# Shaping a nanobody against a cyclophilin-like domain

The starting design is a nanobody that sets all three of its binding loops, the CDRs, against a patch of strands and loops on a cyclophilin-like domain-containing protein from the Terrabacteria group.

Target: MRLRVVIGDTTLTGRLFDNATARDLASQLPMTLTFGDLHGVEKGAPLPRKLSVDGMPAGDDPQVGDLGYWAPDGNLVLYYGDVAYWNGIMRIGHLDGDMDALATLSGDFSATVELVG

Starting nanobody: QVQLVESGGGLVQAGGSLRLSCAASGSIDRLFIMGWYRQAPGKQRELVAAILSKGKTKYADSVKGRFTISRGNAKNTVYLQMNSLSVEDTAVYYCAALEYGSGRGLSDPDSYDYWGQGTQVTVSS

Structure prediction before any mutation:
Amino acid sequence: MRLRVVIGDTTLTGRLFDNATARDLASQLPMTLTFGDLHGVEKGAPLPRKLSVDGMPAGDDPQVGDLGYWAPDGNLVLYYGDVAYWNGIMRIGHLDGDMDALATLSGDFSATVELVG
Amino acid sequence: QVQLVESGGGLVQAGGSLRLSCAASGSIDRLFIMGWYRQAPGKQRELVAAILSKGKTKYADSVKGRFTISRGNAKNTVYLQMNSLSVEDTAVYYCAALEYGSGRGLSDPDSYDYWGQGTQVTVSS
């Protein structure tokens, strides 16, 4: 399942994984969300509601470029740095290419997340 | 509960060096970031240096090239090596720690969950 994240004139493309949390997110797309930087390694945005975590592991160690869900707070997360394993991280997708576009954004930004095709 | 204990502060001549240590104890499995803040008389508390669990570091511009933050491995200890000290470095230095998922940024003192008692560093000319 293909998706894109549109930030002004920049478009990041990627895919959703085949898991319960990713499917629950997909059922609500498209969405426009406000992202903020977290610790210089991730961009996070609160979702309007928490997603299902049925069948998901307790946590994960996301890769740079992953799309994730931080279950304790109900946040969609774009990982552009290395954060290690943490309980509560759900890996739900992966963005194509390098994350330089994310790493250079400062402050809060609005992005539209939508399915492709 | 996490407890942070600083050590290594004291009086030092300008141009000298000090090494601060901060040891974390208690429920330390969730600590993501540890760092050092300082507060000089009449000034607000400011970030000196921070280190993430994977080793990425951030420094205040005023200390770059002079100070080095490092992490002791399994002990959840951080160190601040302070070289080429000047009178302007005189302050109380605080260790701080942040759990994953809390707070917004490395520089924001309101983001940190735990604070040490502080250790005085005094640089004489």

Numbering runs sequentially along each chain, without an antibody scheme. In CDR1, Phe32 rests against the target's His39, Val83 and Trp86. In CDR2, Lys54 forms a salt bridge with target Asp82. In CDR3, Tyr100 hydrogen-bonds to target Glu42 and nestles among Trp70, Trp86 and Ile89. The binder's Ile33, Leu98, Ser102 and Arg104 all meet target His39.

Every structure here, and every gain, loss or tie, is computed rather than measured. Each step starts from the baseline, the best design so far, and all changes are in the binder.

## 1. Lys54 and Tyr100

Do p.Lys54His and p.Tyr100Val do anything to predicted binding? Yes, they weaken it greatly, and the variant has no reliable pose. Histidine is a poor substitute for lysine's charge beside target Asp82, while valine lacks tyrosine's ring and hydroxyl. Either loss could be responsible.

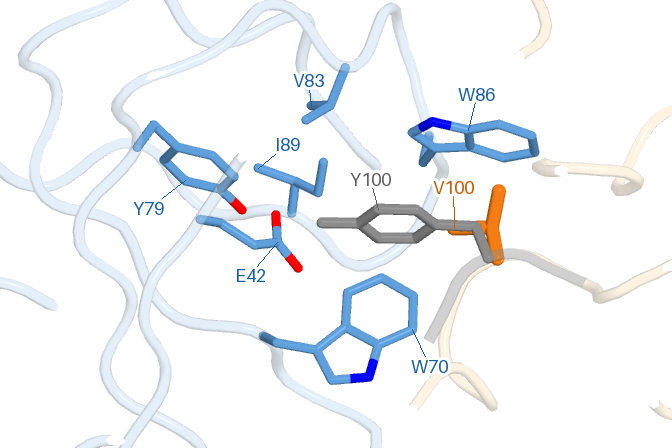
The p.Tyr100Val change is overlaid on the baseline pose near target Glu42, Trp70 and Trp86, with the old side chain gray, the new one orange and target residues blue. These views use one predicted model apiece and draw its polar contacts as dashes; the text goes by what most predictions agree on, which may be fewer bonds.

## 2. Tyr100

Is the p.Tyr100Ile variant predicted to bind worse? Yes, far worse, with no dependable placement on the target. Isoleucine is hydrophobic but cannot hydrogen-bond to target Glu42 or offer the tryptophans a flat ring. Greasiness alone is apparently not enough.

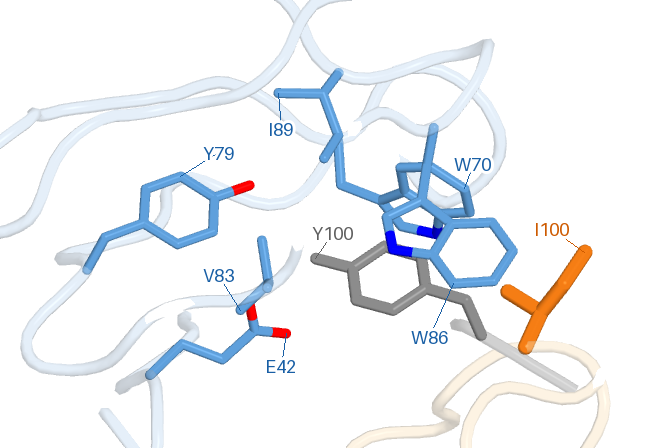
Here p.Tyr100Ile is laid onto the baseline pose among target Glu42, Trp70, Trp86 and Ile89.

## 3. Arg30 and Tyr100

Would p.Arg30Phe with p.Tyr100Trp be expected to bind better or worse than the baseline? Much worse, and its position is uncertain. Binder Arg30 only grazes target Trp86, so suspicion falls on position 100. Tryptophan is aromatic, but it is bulkier than tyrosine and has no hydroxyl.

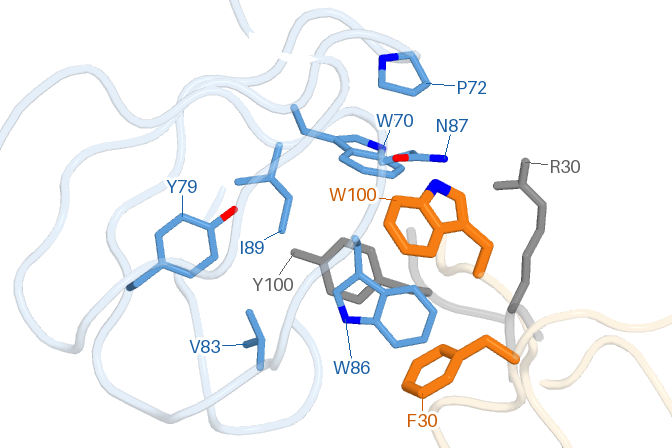
The changes p.Arg30Phe and p.Tyr100Trp are superimposed on the baseline pose near target Trp70, Tyr79 and Trp86.

## 4. Asp29 and Phe32

Do p.Asp29Ser and p.Phe32Ala affect modelled binding at all? Yes, they weaken it sharply, leaving no trustworthy pose. Binder Asp29 merely brushes target Trp86, whereas Phe32 lies against three target residues. Removing that ring is the likelier cause.

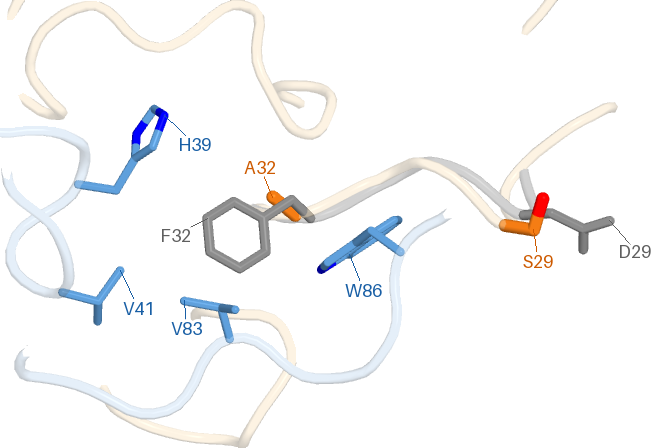
An overlay on the baseline pose shows p.Asp29Ser and p.Phe32Ala with target His39, Val41, Val83 and Trp86.

## 5. Tyr100 and Leu106

Is p.Tyr100Leu with p.Leu106Phe predicted to bind worse? Yes, far worse, with no settled arrangement. Binder Leu106 hardly reaches target His39 in the baseline. Leucine at 100 shares isoleucine's limitations, which could explain the drop.

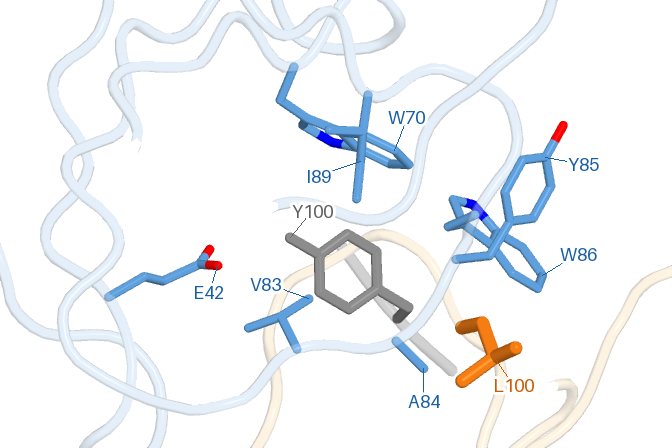
The p.Tyr100Leu change appears with target Glu42, Trp70, Trp86 and Ile89.

## 6. Phe32 and Ser102

Would p.Phe32Leu with p.Ser102Thr make predicted binding better or worse? Worse, and the pose is unreliable. Binder Ser102 bonds to target His39 through its backbone, which threonine could also do. Leucine may cover the target less well than phenylalanine's broad ring, though the changes are not separated.

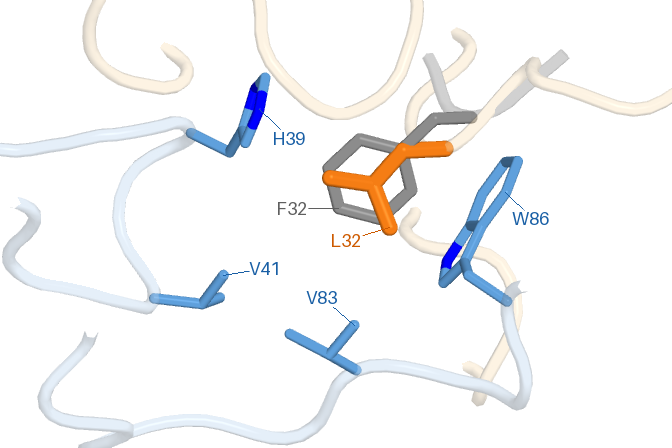
The p.Phe32Leu change is shown beside target His39, Val41, Val83 and Trp86.

## 7. Arg104

Does p.Arg104Trp do anything to computed binding? Not really, it's neutral, so arginine stays. A backbone-to-backbone hydrogen bond with target His39 gives way to packing against target Gly36 and Leu38, seemingly an even trade.

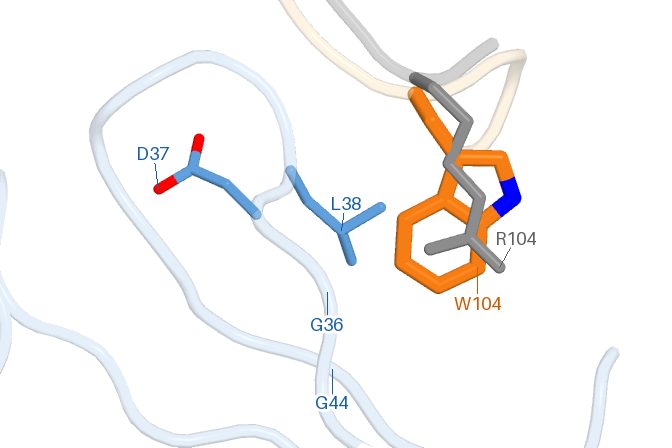
This view shows p.Arg104Trp with target Gly36, Asp37, Leu38 and Gly44.

## 8. Lys54 and Tyr112

Is p.Lys54Arg with p.Tyr112Phe expected to bind worse? No, about equally, and neither change is kept. Arginine preserves the contacts with target Asp82 and Ala84 and adds a salt bridge to Asp61. Surface salt bridges compete with water, which may be why this one brings no evident gain. Binder position 112 makes no lasting contact either way.

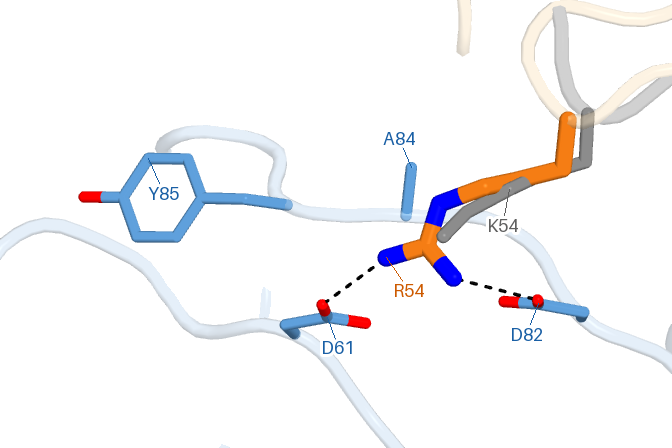
The p.Lys54Arg change is drawn with target Asp61, Asp82 and Ala84.

## 9. Phe32 and Lys54

Would p.Phe32Leu with p.Lys54Arg be predicted to bind better or worse than the baseline? Worse, without a clear pose. Since step 8 tolerates the arginine, the missing ring at binder position 32 is the probable cause, echoing step 6.

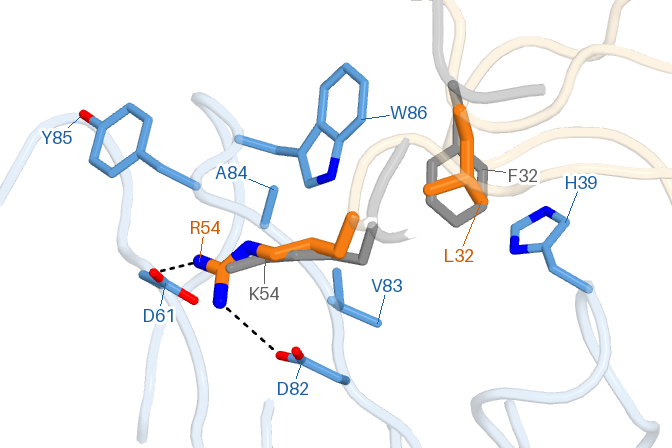
Both p.Phe32Leu and p.Lys54Arg appear with target His39, Asp61, Asp82 and Trp86.

## 10. Ser53 and Lys58

Do p.Ser53Ile and p.Lys58Asn do anything to predicted binding? Yes, they strengthen it greatly, and both enter the baseline. Serine only skims the target's Val83, Ala84 and Trp86, while isoleucine presses against Trp86. Covering that aromatic surface with a hydrophobic side chain is a plausible source of the gain. Neither residue at binder position 58 holds a steady contact here, but a contribution cannot be excluded.

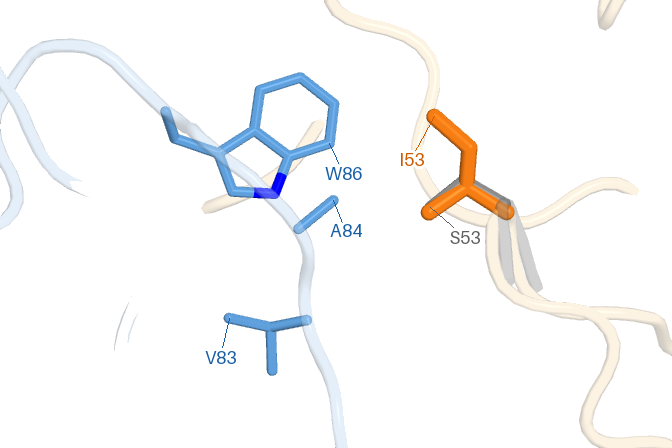
The p.Ser53Ile change is shown near target Val83, Ala84 and Trp86.

## 11. Lys54 and Ser102

Is p.Lys54Tyr with p.Ser102His expected to bind worse? Yes, far worse. Histidine retains the backbone hydrogen bond to target His39. Tyrosine still lies against target Asp82 and Ala84, but the salt bridge is gone. Alongside the tolerated arginine, this suggests that binder position 54 needs a positive charge.

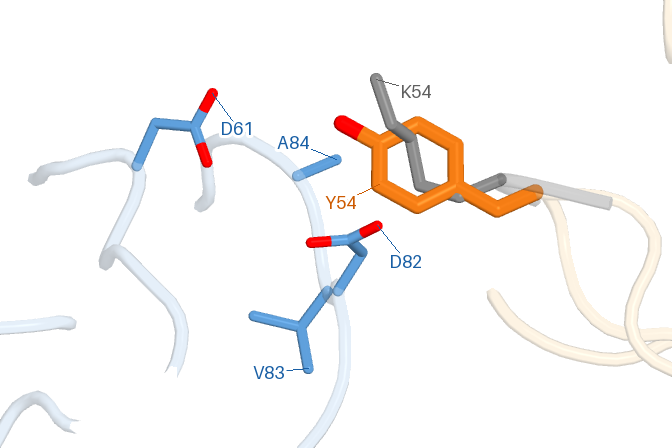
This view shows p.Lys54Tyr with target Asp61, Asp82 and Ala84.

## 12. Asp29 and Tyr100

Would p.Asp29Tyr with p.Tyr100Met make modelled binding better or worse? Much worse, and the nanobody cannot be placed with confidence. Binder Asp29 is peripheral, though a bulky replacement could interfere. More likely, flexible methionine cannot reproduce tyrosine's packing and its bond to target Glu42.

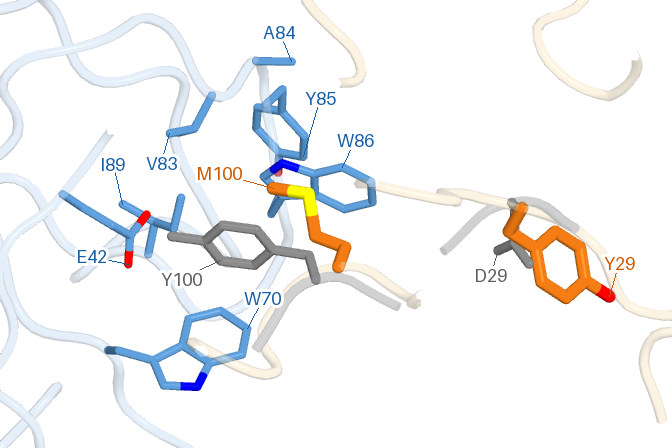
The changes p.Asp29Tyr and p.Tyr100Met are overlaid on the baseline pose near target Glu42, Trp70 and Trp86.

## 13. Phe32 and Leu98

Do p.Phe32Ile and p.Leu98His affect predicted binding? Yes, they weaken it greatly. Isoleucine keeps contact with target His39 and Trp86 but loses Val41 and Val83, and the new histidine only brushes His39 where leucine rested against it. Binder Tyr100 and Gly101 pick up contacts with target His39, apparently too little to offset the lost packing.

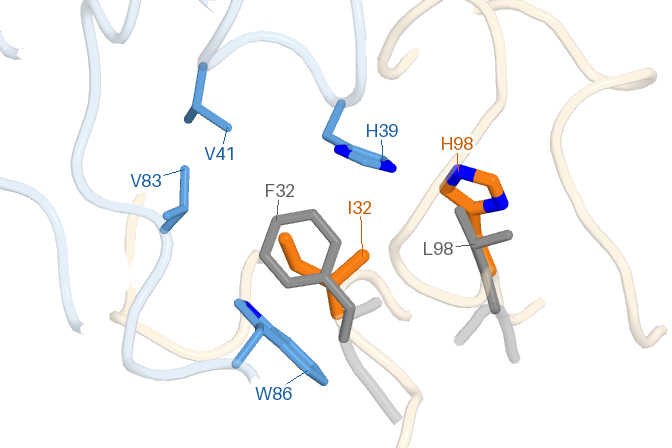
Both p.Phe32Ile and p.Leu98His are drawn with target His39, Val41, Val83 and Trp86.

## 14. Leu52 and Arg104

Is p.Leu52Ser with p.Arg104Tyr predicted to bind worse? No, better, and both are carried forward. In this baseline, binder Arg104 has only glancing contacts. Tyrosine spreads across target Gly36, Asp37, Leu38, Glu42 and Gly44, and hydrogen-bonds to Glu42. Serine trades leucine's packing against target Val41 for a backbone hydrogen bond to His39.

Other binder residues adjust too. Phe32 shifts from target His39 to Leu38, Lys56 moves its hydrogen bond from target Gly40 to His39, and Leu98 lets go of His39. The tyrosine is an appealing explanation, but neither change is tested alone.

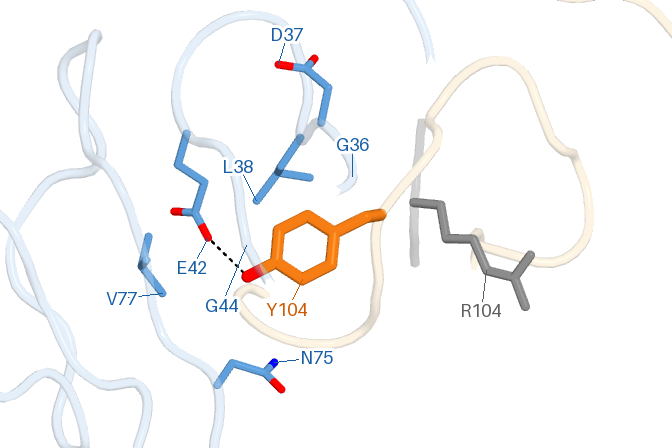
The p.Arg104Tyr change appears with target Gly36, Asp37, Leu38, Glu42 and Gly44.

## 15. Ile33

Would p.Ile33Ser be expected to bind better or worse than the baseline? Worse. Serine stays against target His39 and even adds a hydrogen bond. Binder Phe32 and Ser52 gain packing against that histidine, while Asn58 loses the contact it has by now acquired. The new bond may be worth less than isoleucine's hydrophobic cover.

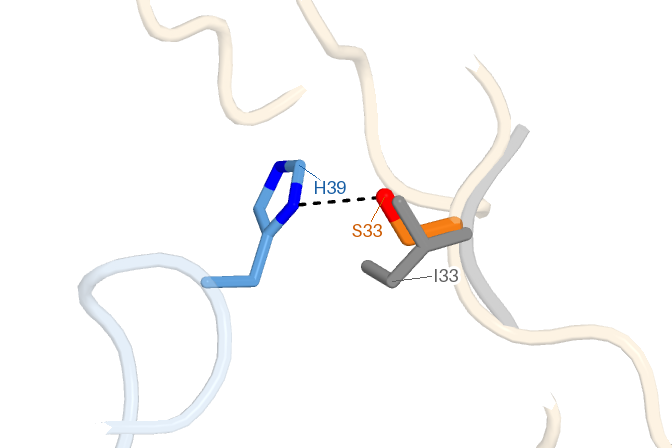
The p.Ile33Ser change is shown beside target His39.

## 16. Leu106

Does p.Leu106Asp do anything to predicted binding? Yes, it strengthens it, and the change is kept. Leucine rests against target His39, whereas aspartate lies against target Leu38 and close to Asp37. Neighboring negative charges should repel, so the contacts do not explain this gain.

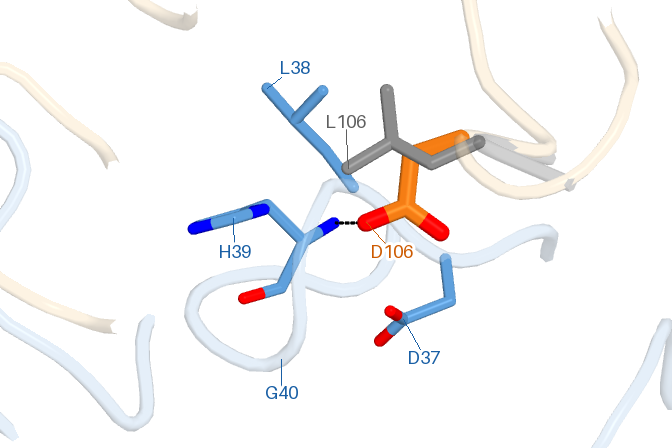
This view shows p.Leu106Asp with target Asp37, Leu38, His39 and Gly40.

## The resulting design

The best design carries p.Leu52Ser, p.Ser53Ile, p.Lys58Asn, p.Arg104Tyr and p.Leu106Asp. It is predicted to bind far better than the start, with a confidently modelled interface.

Final nanobody: QVQLVESGGGLVQAGGSLRLSCAASGSIDRLFIMGWYRQAPGKQRELVAAISIKGKTNYADSVKGRFTISRGNAKNTVYLQMNSLSVEDTAVYYCAALEYGSGYGDSDPDSYDYWGQGTQVTVSS

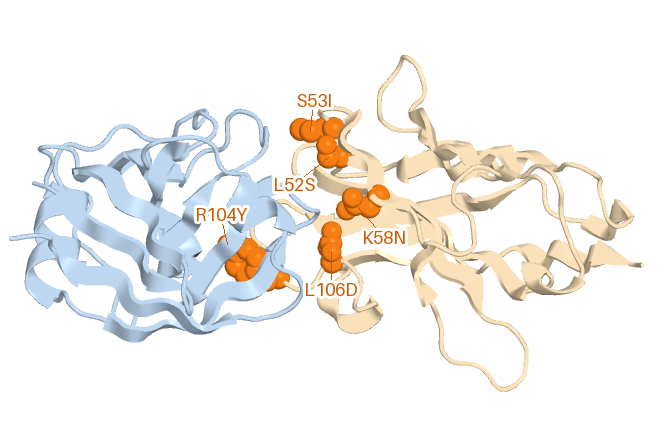
The whole final complex shows the target in pale blue and the binder in pale orange, with side chains that differ from the start as orange spheres.

## What this target wants

The predictions favor tyrosine at binder position 100, where it finally sits among hydrophobic target residues and hydrogen-bonds to Glu42 and Tyr79. Every variant replacing it fares far worse, although only isoleucine is tested alone. Paired changes also point to phenylalanine at 32, against target Val41, Val83 and Trp86, and a positive charge at 54, facing target Asp82.

Around that core, the favored binder has isoleucine at 53 against target Trp86 and tyrosine at 104 reaching target Glu42. It surrounds target His39 with hydrophobic Ile33 and hydrogen bonds from Ser52, Lys56 and Asn58. Aspartate is preferred to leucine at 106, for unclear reasons.

The predictions argue against replacing the rings at binder positions 32 and 100, removing the charge at 54, or trading Ile33 for serine, even though that adds a hydrogen bond.